# Shaping a nanobody against a RelE/ParE family toxin

The surface this nanobody covers is formed mainly by two helices and a neighbouring strand, where aromatic and aliphatic side chains lie among polar and charged ones. It belongs to a type II toxin-antitoxin system RelE/ParE family toxin from Verrucomicrobiae. All structures and binding outcomes here are computed predictions, not assay results.

Target sequence: MAASVIFHHLVQKDVNGVLRYYADEVVEALAGLFYNALLRSVDRALTNPQHFHFLRDPVRRANIPKFPYHFLYRETPHGIRILVLRHHKRHPLFGMRRK

Starting nanobody: QWQLVESGGGLVQAGGSLRLSCTASGFFFSVLKIGWYRQTAGNEREWVAAINPDGYTAYADSVKGRFTISRDNAKNTVYLQMNSLKPEDTAVYYCAARVGYGRNYRGNYDYWGQGTPVTVSS

Predicted structure:
């Protein structure tokens, strides 16, 4: 069976906020670059879930290269579940209650 | 990583209507700009219409007033309603996508569907 990524339902809102910020406040091309970097980091986490360090077991933190954002995820029997996308400077409890 | 599948093409008489659908599978559909292109044999693809993530739309002059693009983010789908069809509208129709909120509707698209043929007979 192929490994799969599951997103917490609020992650859509997290991602939309970042992409809208870049498109509105910087340049649209940067939103596309962020989106692609996010997807590559998600793919890396899916391919090797233990690659990224624990923030707090069982939750791991995956930084998105060249952007000041990371996502938190946990391993599942069939892949990974992504809980939150947030800025490095966001309050550290943001998204920590998502399951 | 987006996979786009068009549907709704077929044969229709001039003056008739067809509704094309473009269904996307992938992550975060609501951040996508979706465009429609069409192509006849031996010719370059021609831009037809596009819709931004915020719902703003644009149309090629040749289809304004006849075609309407819309989106349903809950179904990961963009529609192209084609009314008052002419034989000149005969083509293979492709949907295309990119991430973006800007109004460069004719810009490069990163993801493409396989196409759905439309034939308008006189």

Numbering runs sequentially along each chain, without an antibody scheme. Residues belong to the nanobody unless marked as the target's. Each variant is built on and compared with the baseline, the best design so far.

## 1. Phe27Met, Phe28Gln and Gly102Asn

Does this variant outperform the starting design at binding? No, it is predicted to underperform. The two original CDR1 rings cover a hydrophobic patch including target Phe7, Val15 and Leu39, while the Gly102 backbone hydrogen-bonds to target Glu28. The variant cannot be placed reliably, so lost packing is only a possible cause.

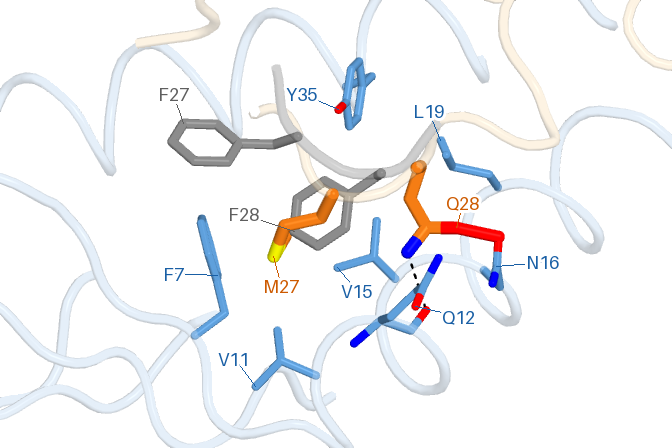
Phe28Gln and Phe27Met near target Phe7, Val15 and Tyr35, with old side chains gray, new ones orange and target residues blue. These views use one predicted model apiece and draw its polar contacts as dashes; the discussion ignores those that don't recur across predictions.

## 2. Phe28Val, Ser30Gly and Tyr101Phe

Does this variant bind less well than the baseline? No, it is predicted to bind far better and becomes the baseline. Val28 keeps contact with target Phe7, Gln12 and Val15, and its backbone hydrogen-bonds to target Tyr35. Gly30 gives up a hydrogen bond to target Gln12, and Phe101 lies against target Asn16 and Arg20.

Val31 and Leu32 gain packing, although Lys33 loses its salt bridge to target Glu28. Smaller side chains may let CDR1 settle more snugly, but no single substitution can take the credit.

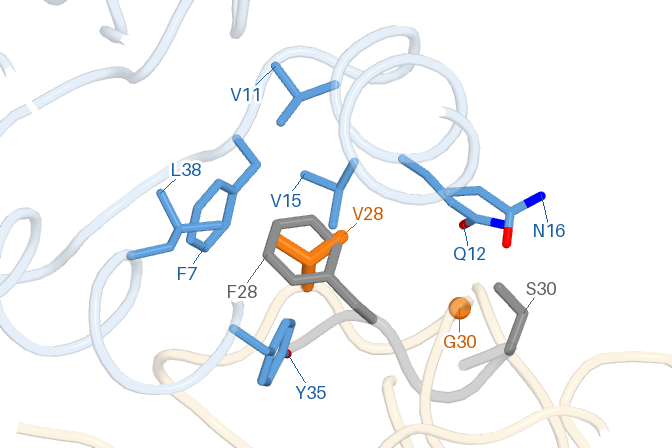
Phe28Val and Ser30Gly beside target Phe7, Gln12 and Tyr35.

## 3. Val28Phe and Gly30Asp

In the model, do these substitutions tighten or loosen the complex? They loosen it greatly. Phe28 reaches target Val11 but lacks the backbone bond to target Tyr35, and Val31 leaves target Val15. Asp30 only grazes the surface. A new salt bridge between Asp54 and target Arg20 evidently does not compensate.

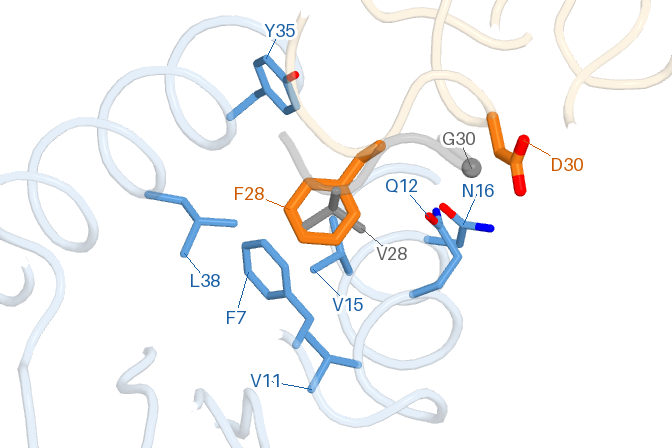
Val28Phe and Gly30Asp near target Val11, Gln12 and Tyr35.

## 4. Gly26Thr and Phe101Leu

Can I order this variant without worrying about losing binding? No, predicted binding drops sharply. In the baseline, Gly26 skims target Phe7 and Leu39, and Phe101 rests on target Asn16 and Arg20. No dependable arrangement emerges, but leucine may be a poor replacement for a flat ring.

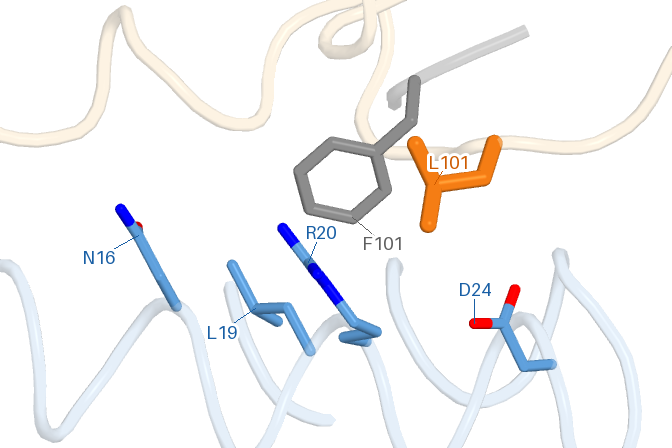
Phe101Leu beside target Asn16, Leu19 and Arg20.

## 5. Gly30Asp and Phe101Tyr

If this variant were made, would it lose grip on the target? Yes, its grip is expected to loosen considerably. Yet Asp30 now presses against target Gln12, and Tyr101 adds hydrogen bonds to target Asn16 and Glu28. These contacts do not explain the loss, though partly burying aspartate's charge could be costly.

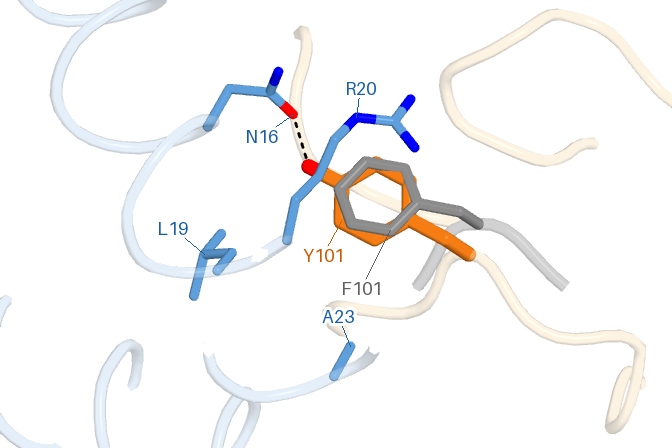
Phe101Tyr among target Asn16, Leu19 and Arg20.

## 6. Val28Phe, Gly30Asp and Tyr105Phe

Does this variant outperform the baseline? No, its predicted binding is far weaker. The backbone bond to target Tyr35 moves from position 28 to Phe27, as in the starting design, and Val31 again loses target Val15. Asp30 hydrogen-bonds to target Gln12 without rescuing the variant. Neither ring at 105 makes lasting contact.

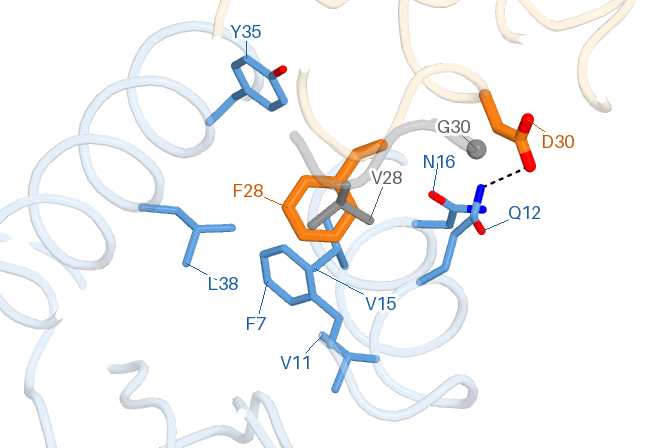
Val28Phe and Gly30Asp facing target Gln12, Val15 and Tyr35.

## 7. Phe27Val, Phe101Leu and Tyr111Pro

Does this variant bind less well than the baseline? Yes, far less well in the prediction. Three interface rings disappear: Phe27 and Tyr111 from target Tyr35 and Leu39, and Phe101 from target Asn16 and Arg20. Proline may also distort CDR3, but the modelled complex is too uncertain to tell.

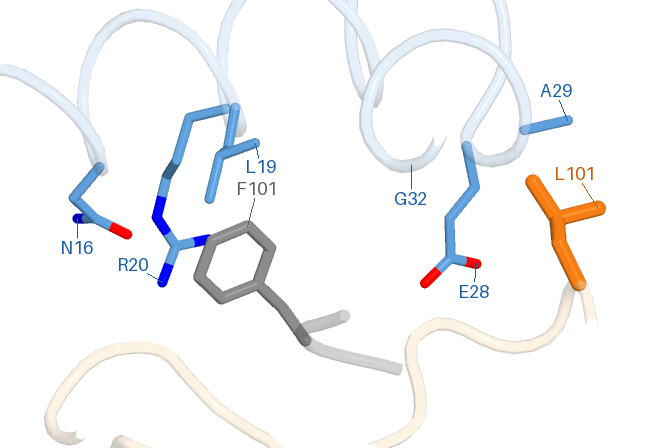
Phe101Leu near target Asn16 and Arg20, with the variant overlaid on the baseline's pose.

## 8. Gly26Trp, Gly30Ser and Leu32Tyr

Do these substitutions tighten or loosen the modelled complex? They loosen it severely. Both glycines sit at the edge of contact, and Leu32 leans on target Tyr35. Enlarging all three may crowd CDR1, although there is no trustworthy placement to confirm this.

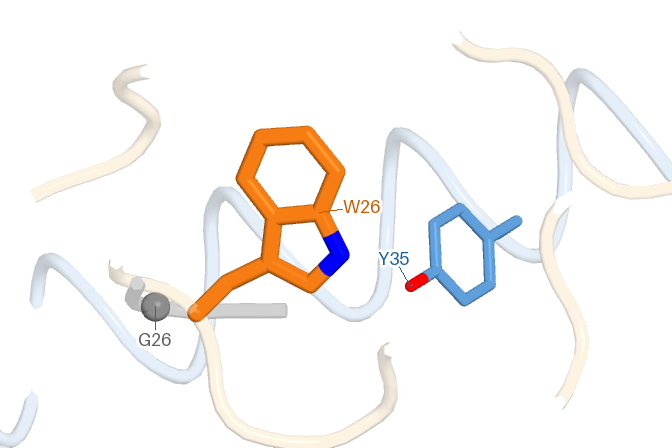
Gly26Trp near target Tyr35, with the variant overlaid on the baseline's pose.

## 9. Ala58Asn and Phe101Tyr

Can I order this variant without risking binding? Yes, binding is predicted to hold about steady, and the baseline stays. Position 58 makes no stable contact, and Tyr101 covers target Asn16 and Arg20 as phenylalanine does. The hydroxyl seems tolerated, which points to Asp30 as the likelier problem in variant 5.

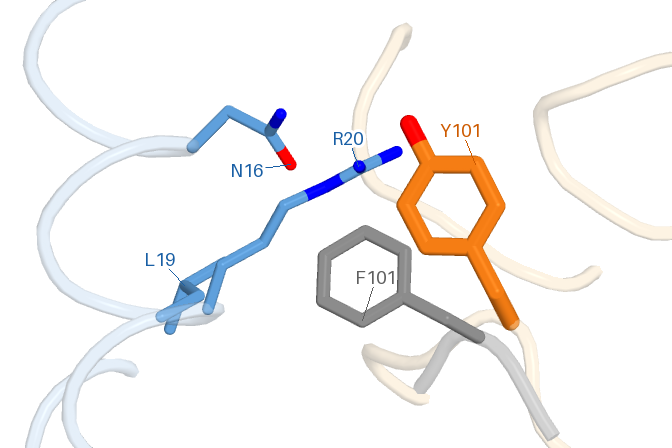
Phe101Tyr alongside target Asn16, Leu19 and Arg20.

## 10. Gly100His, Phe101Val and Tyr111Asn

Would this variant, if made, lose its grip? Yes, a much looser grip is predicted. Histidine adds bulk where Gly100 brushes target Glu28, while the other substitutions remove rings from target Arg20 and Tyr35. Crowding or lost packing could be responsible, but the new contacts cannot be established.

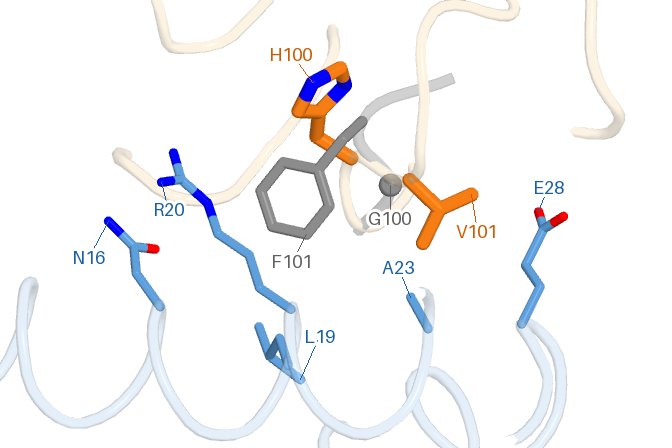
Phe101Val and Gly100His near target Arg20 and Glu28.

## 11. Val28Phe and Tyr111Leu

Does this variant outperform the baseline at binding? No, it is computed to fall far short. Tyr111 covers target Tyr35 and Leu39, whereas Leu111 holds neither. Phe28 again lacks valine's backbone bond, and Val31 and Leu32 lose packing. Both substitutions may contribute, despite a new hydrogen bond from Trp2 to target Tyr35.

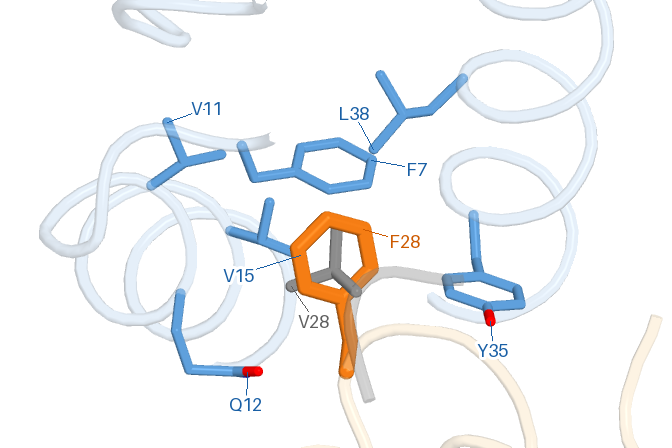
Val28Phe among target Phe7, Val15 and Tyr35.

## 12. Phe27Val, Gly30His and Tyr111Phe

Does this variant bind less well than the baseline? Yes, predicted binding is much poorer. Valine offers target Tyr35 and Leu39 less surface than Phe27, and histidine adds bulk beside target Gln12. Position 111 loses only a hydroxyl. The variant has no reliable placement, and these effects cannot be separated.

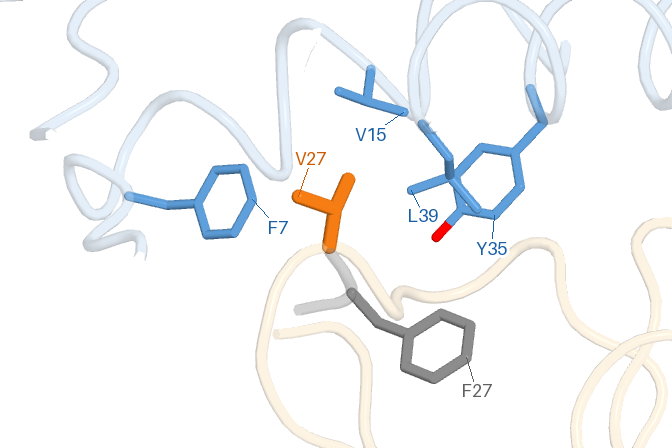
Phe27Val beside target Tyr35 and Leu39.

## 13. Gly30Asp, Phe101Ser and Tyr105Leu

In the model, does this combination tighten or loosen the complex? It loosens it markedly. Ser101 loses the ring's hold on target Asn16 and Arg20, and Arg98 loses its salt bridge to target Glu28. Asp30 bonds to target Gln12, while position 105 remains unengaged. The missing ring plausibly matters, though Asp30 is also suspect.

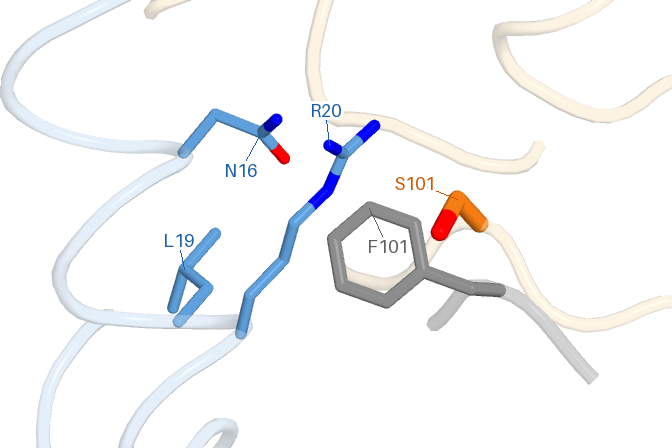
Phe101Ser near target Asn16, Leu19 and Arg20.

## 14. Val28Met and Arg98Lys

Can I order this variant without fear of losing binding? Yes, binding is predicted to improve, and this becomes the baseline. Met28 still contacts target Phe7, Gln12 and Val15. The nanobody shifts, so Trp2 and the Phe27 backbone hydrogen-bond to target Tyr35 in place of position 28, and Phe27 reaches target Leu38. These gains may outweigh the lost salt bridge, as Lys98 only grazes target Glu28.

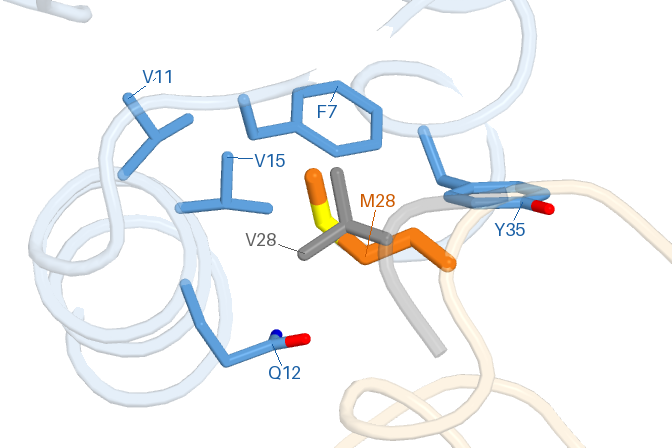
Val28Met against target Phe7, Gln12 and Val15.

## 15. Met28Leu, Val31Ile and Arg103Phe

If made, would this variant lose grip? Yes, its modelled grip weakens greatly. Met28 sits against target Phe7 and Val15, Val31 against target Leu19 and Tyr35, and Arg103 just reaches target Asp24. Side-chain shape may matter in this close packing, but without a credible complex the cause stays open.

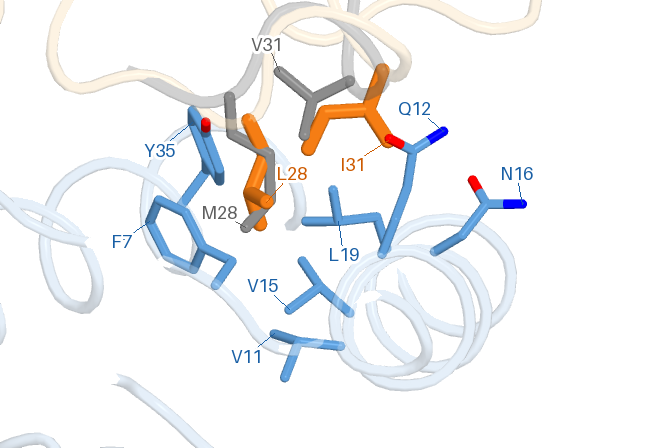
Met28Leu and Val31Ile near target Val15, Leu19 and Tyr35.

## 16. Gly26Asn, Met28Val and Tyr56Gly

Does this variant outperform the baseline? Yes, it is predicted to bind better and is carried forward. Unlike glycine, Asn26 engages the target's strand, touching target Val5 and hydrogen-bonding to its backbone, a role that suits an amide. Val28 regains its backbone bond to target Tyr35.

As the nanobody shifts, Gln1 gains a backbone hydrogen bond with target Asp43, and Val31 recovers target Val15 and Asn16. Position 56 has no lasting contact either way. The added strand contact may help, but no variant isolates it.

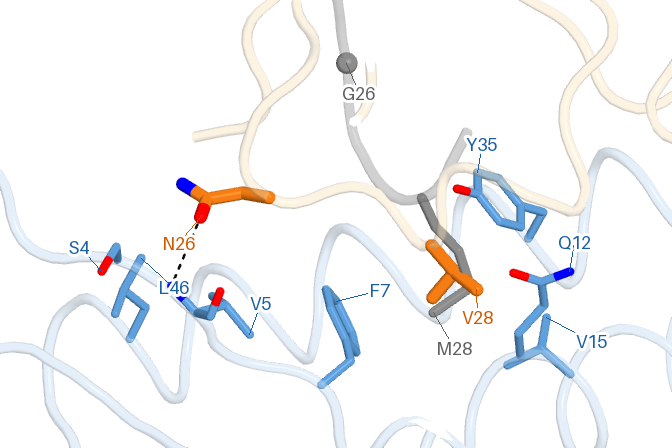
Met28Val and Gly26Asn beside target Val5, Phe7 and Tyr35.

## 17. Asn26Gly, Val28Phe and Phe101Tyr

Does this variant bind less well than the baseline? Yes, much less well in the model. The bonds to target Val5 and Asp43 vanish, and with Phe28 present, Val31 once more leaves target Val15. Tyr101 keeps the ring's contacts and adds a hydrogen bond to target Asn16, so the CDR1 substitutions are the likelier cause.

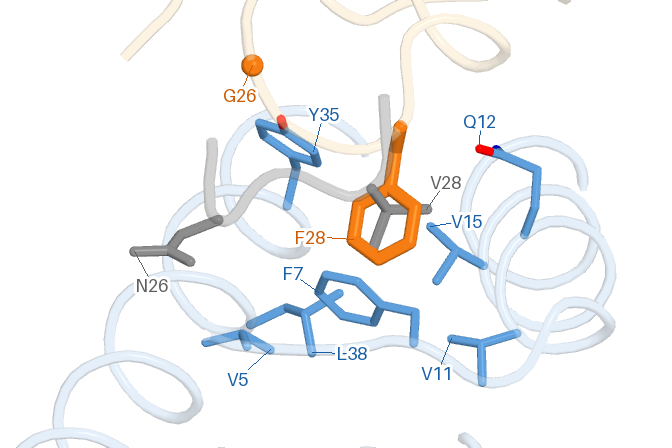
Val28Phe and Asn26Gly near target Val5, Val15 and Tyr35.

## 18. Asn26Gly, Val28Phe and Phe101Ser

Do these substitutions tighten or loosen the computed complex? They loosen it substantially. They remove the amide that binds target Val5, enlarge position 28, and strip the ring from target Leu19, Arg20 and Ala23. Variant 17 differs only in having Tyr101 and can be placed reliably, whereas this one cannot, suggesting that the ring helps anchor CDR3.

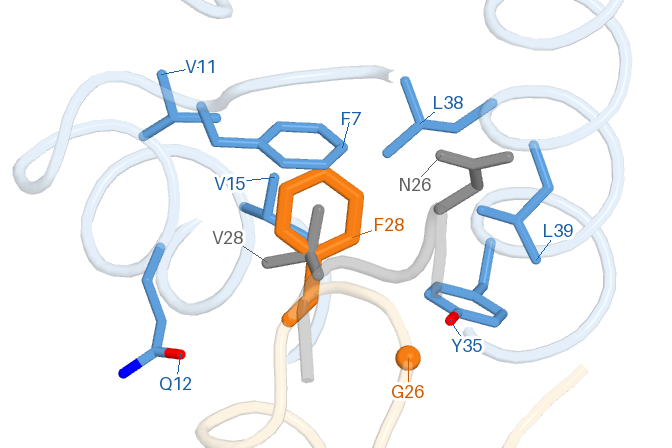
Val28Phe and Asn26Gly near target Phe7, Tyr35 and Leu39.

## What this target wants from a binder

Variant 16 is the best overall, with a confidently modelled interface and far better predicted binding than the start. It carries Gly26Asn, Phe28Val, Ser30Gly, Tyr56Gly, Arg98Lys and Tyr101Phe.

Final nanobody: QWQLVESGGGLVQAGGSLRLSCTASNFVFGVLKIGWYRQTAGNEREWVAAINPDGGTAYADSVKGRFTISRDNAKNTVYLQMNSLKPEDTAVYYCAAKVGFGRNYRGNYDYWGQGTPVTVSS

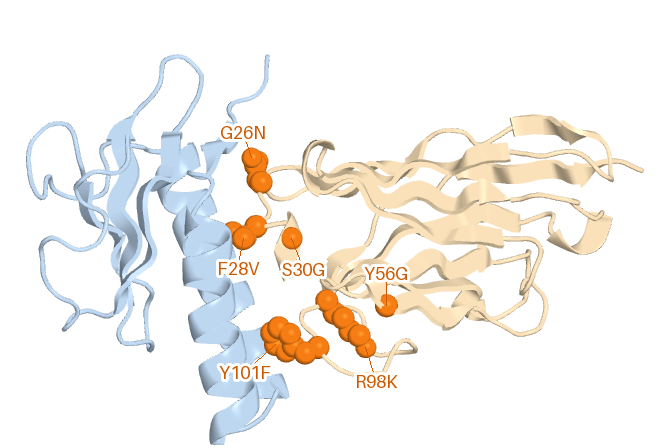
The final complex, with the target pale blue, the nanobody pale orange and side chains that differ from the start as orange spheres.

The predictions favor hydrophobic cover around target Tyr35, supplied by the rings of Phe27 and Tyr111 and by aliphatic Val31, Leu32 and Val99. They favor valine or methionine at 28 against target Phe7 and Val15, glycine at 30, and an aromatic ring at 101 over target Leu19 and Arg20. Asparagine at 26 appears useful for reaching the target's strand.

They disfavor phenylalanine at 28, aspartate at 30, and removing the rings at 27, 101 or 111, although each lesson is inferred from combined substitutions. Extra hydrogen bonds and salt bridges often accompany poorer designs, so the fit of the loops appears to matter more than any one polar contact.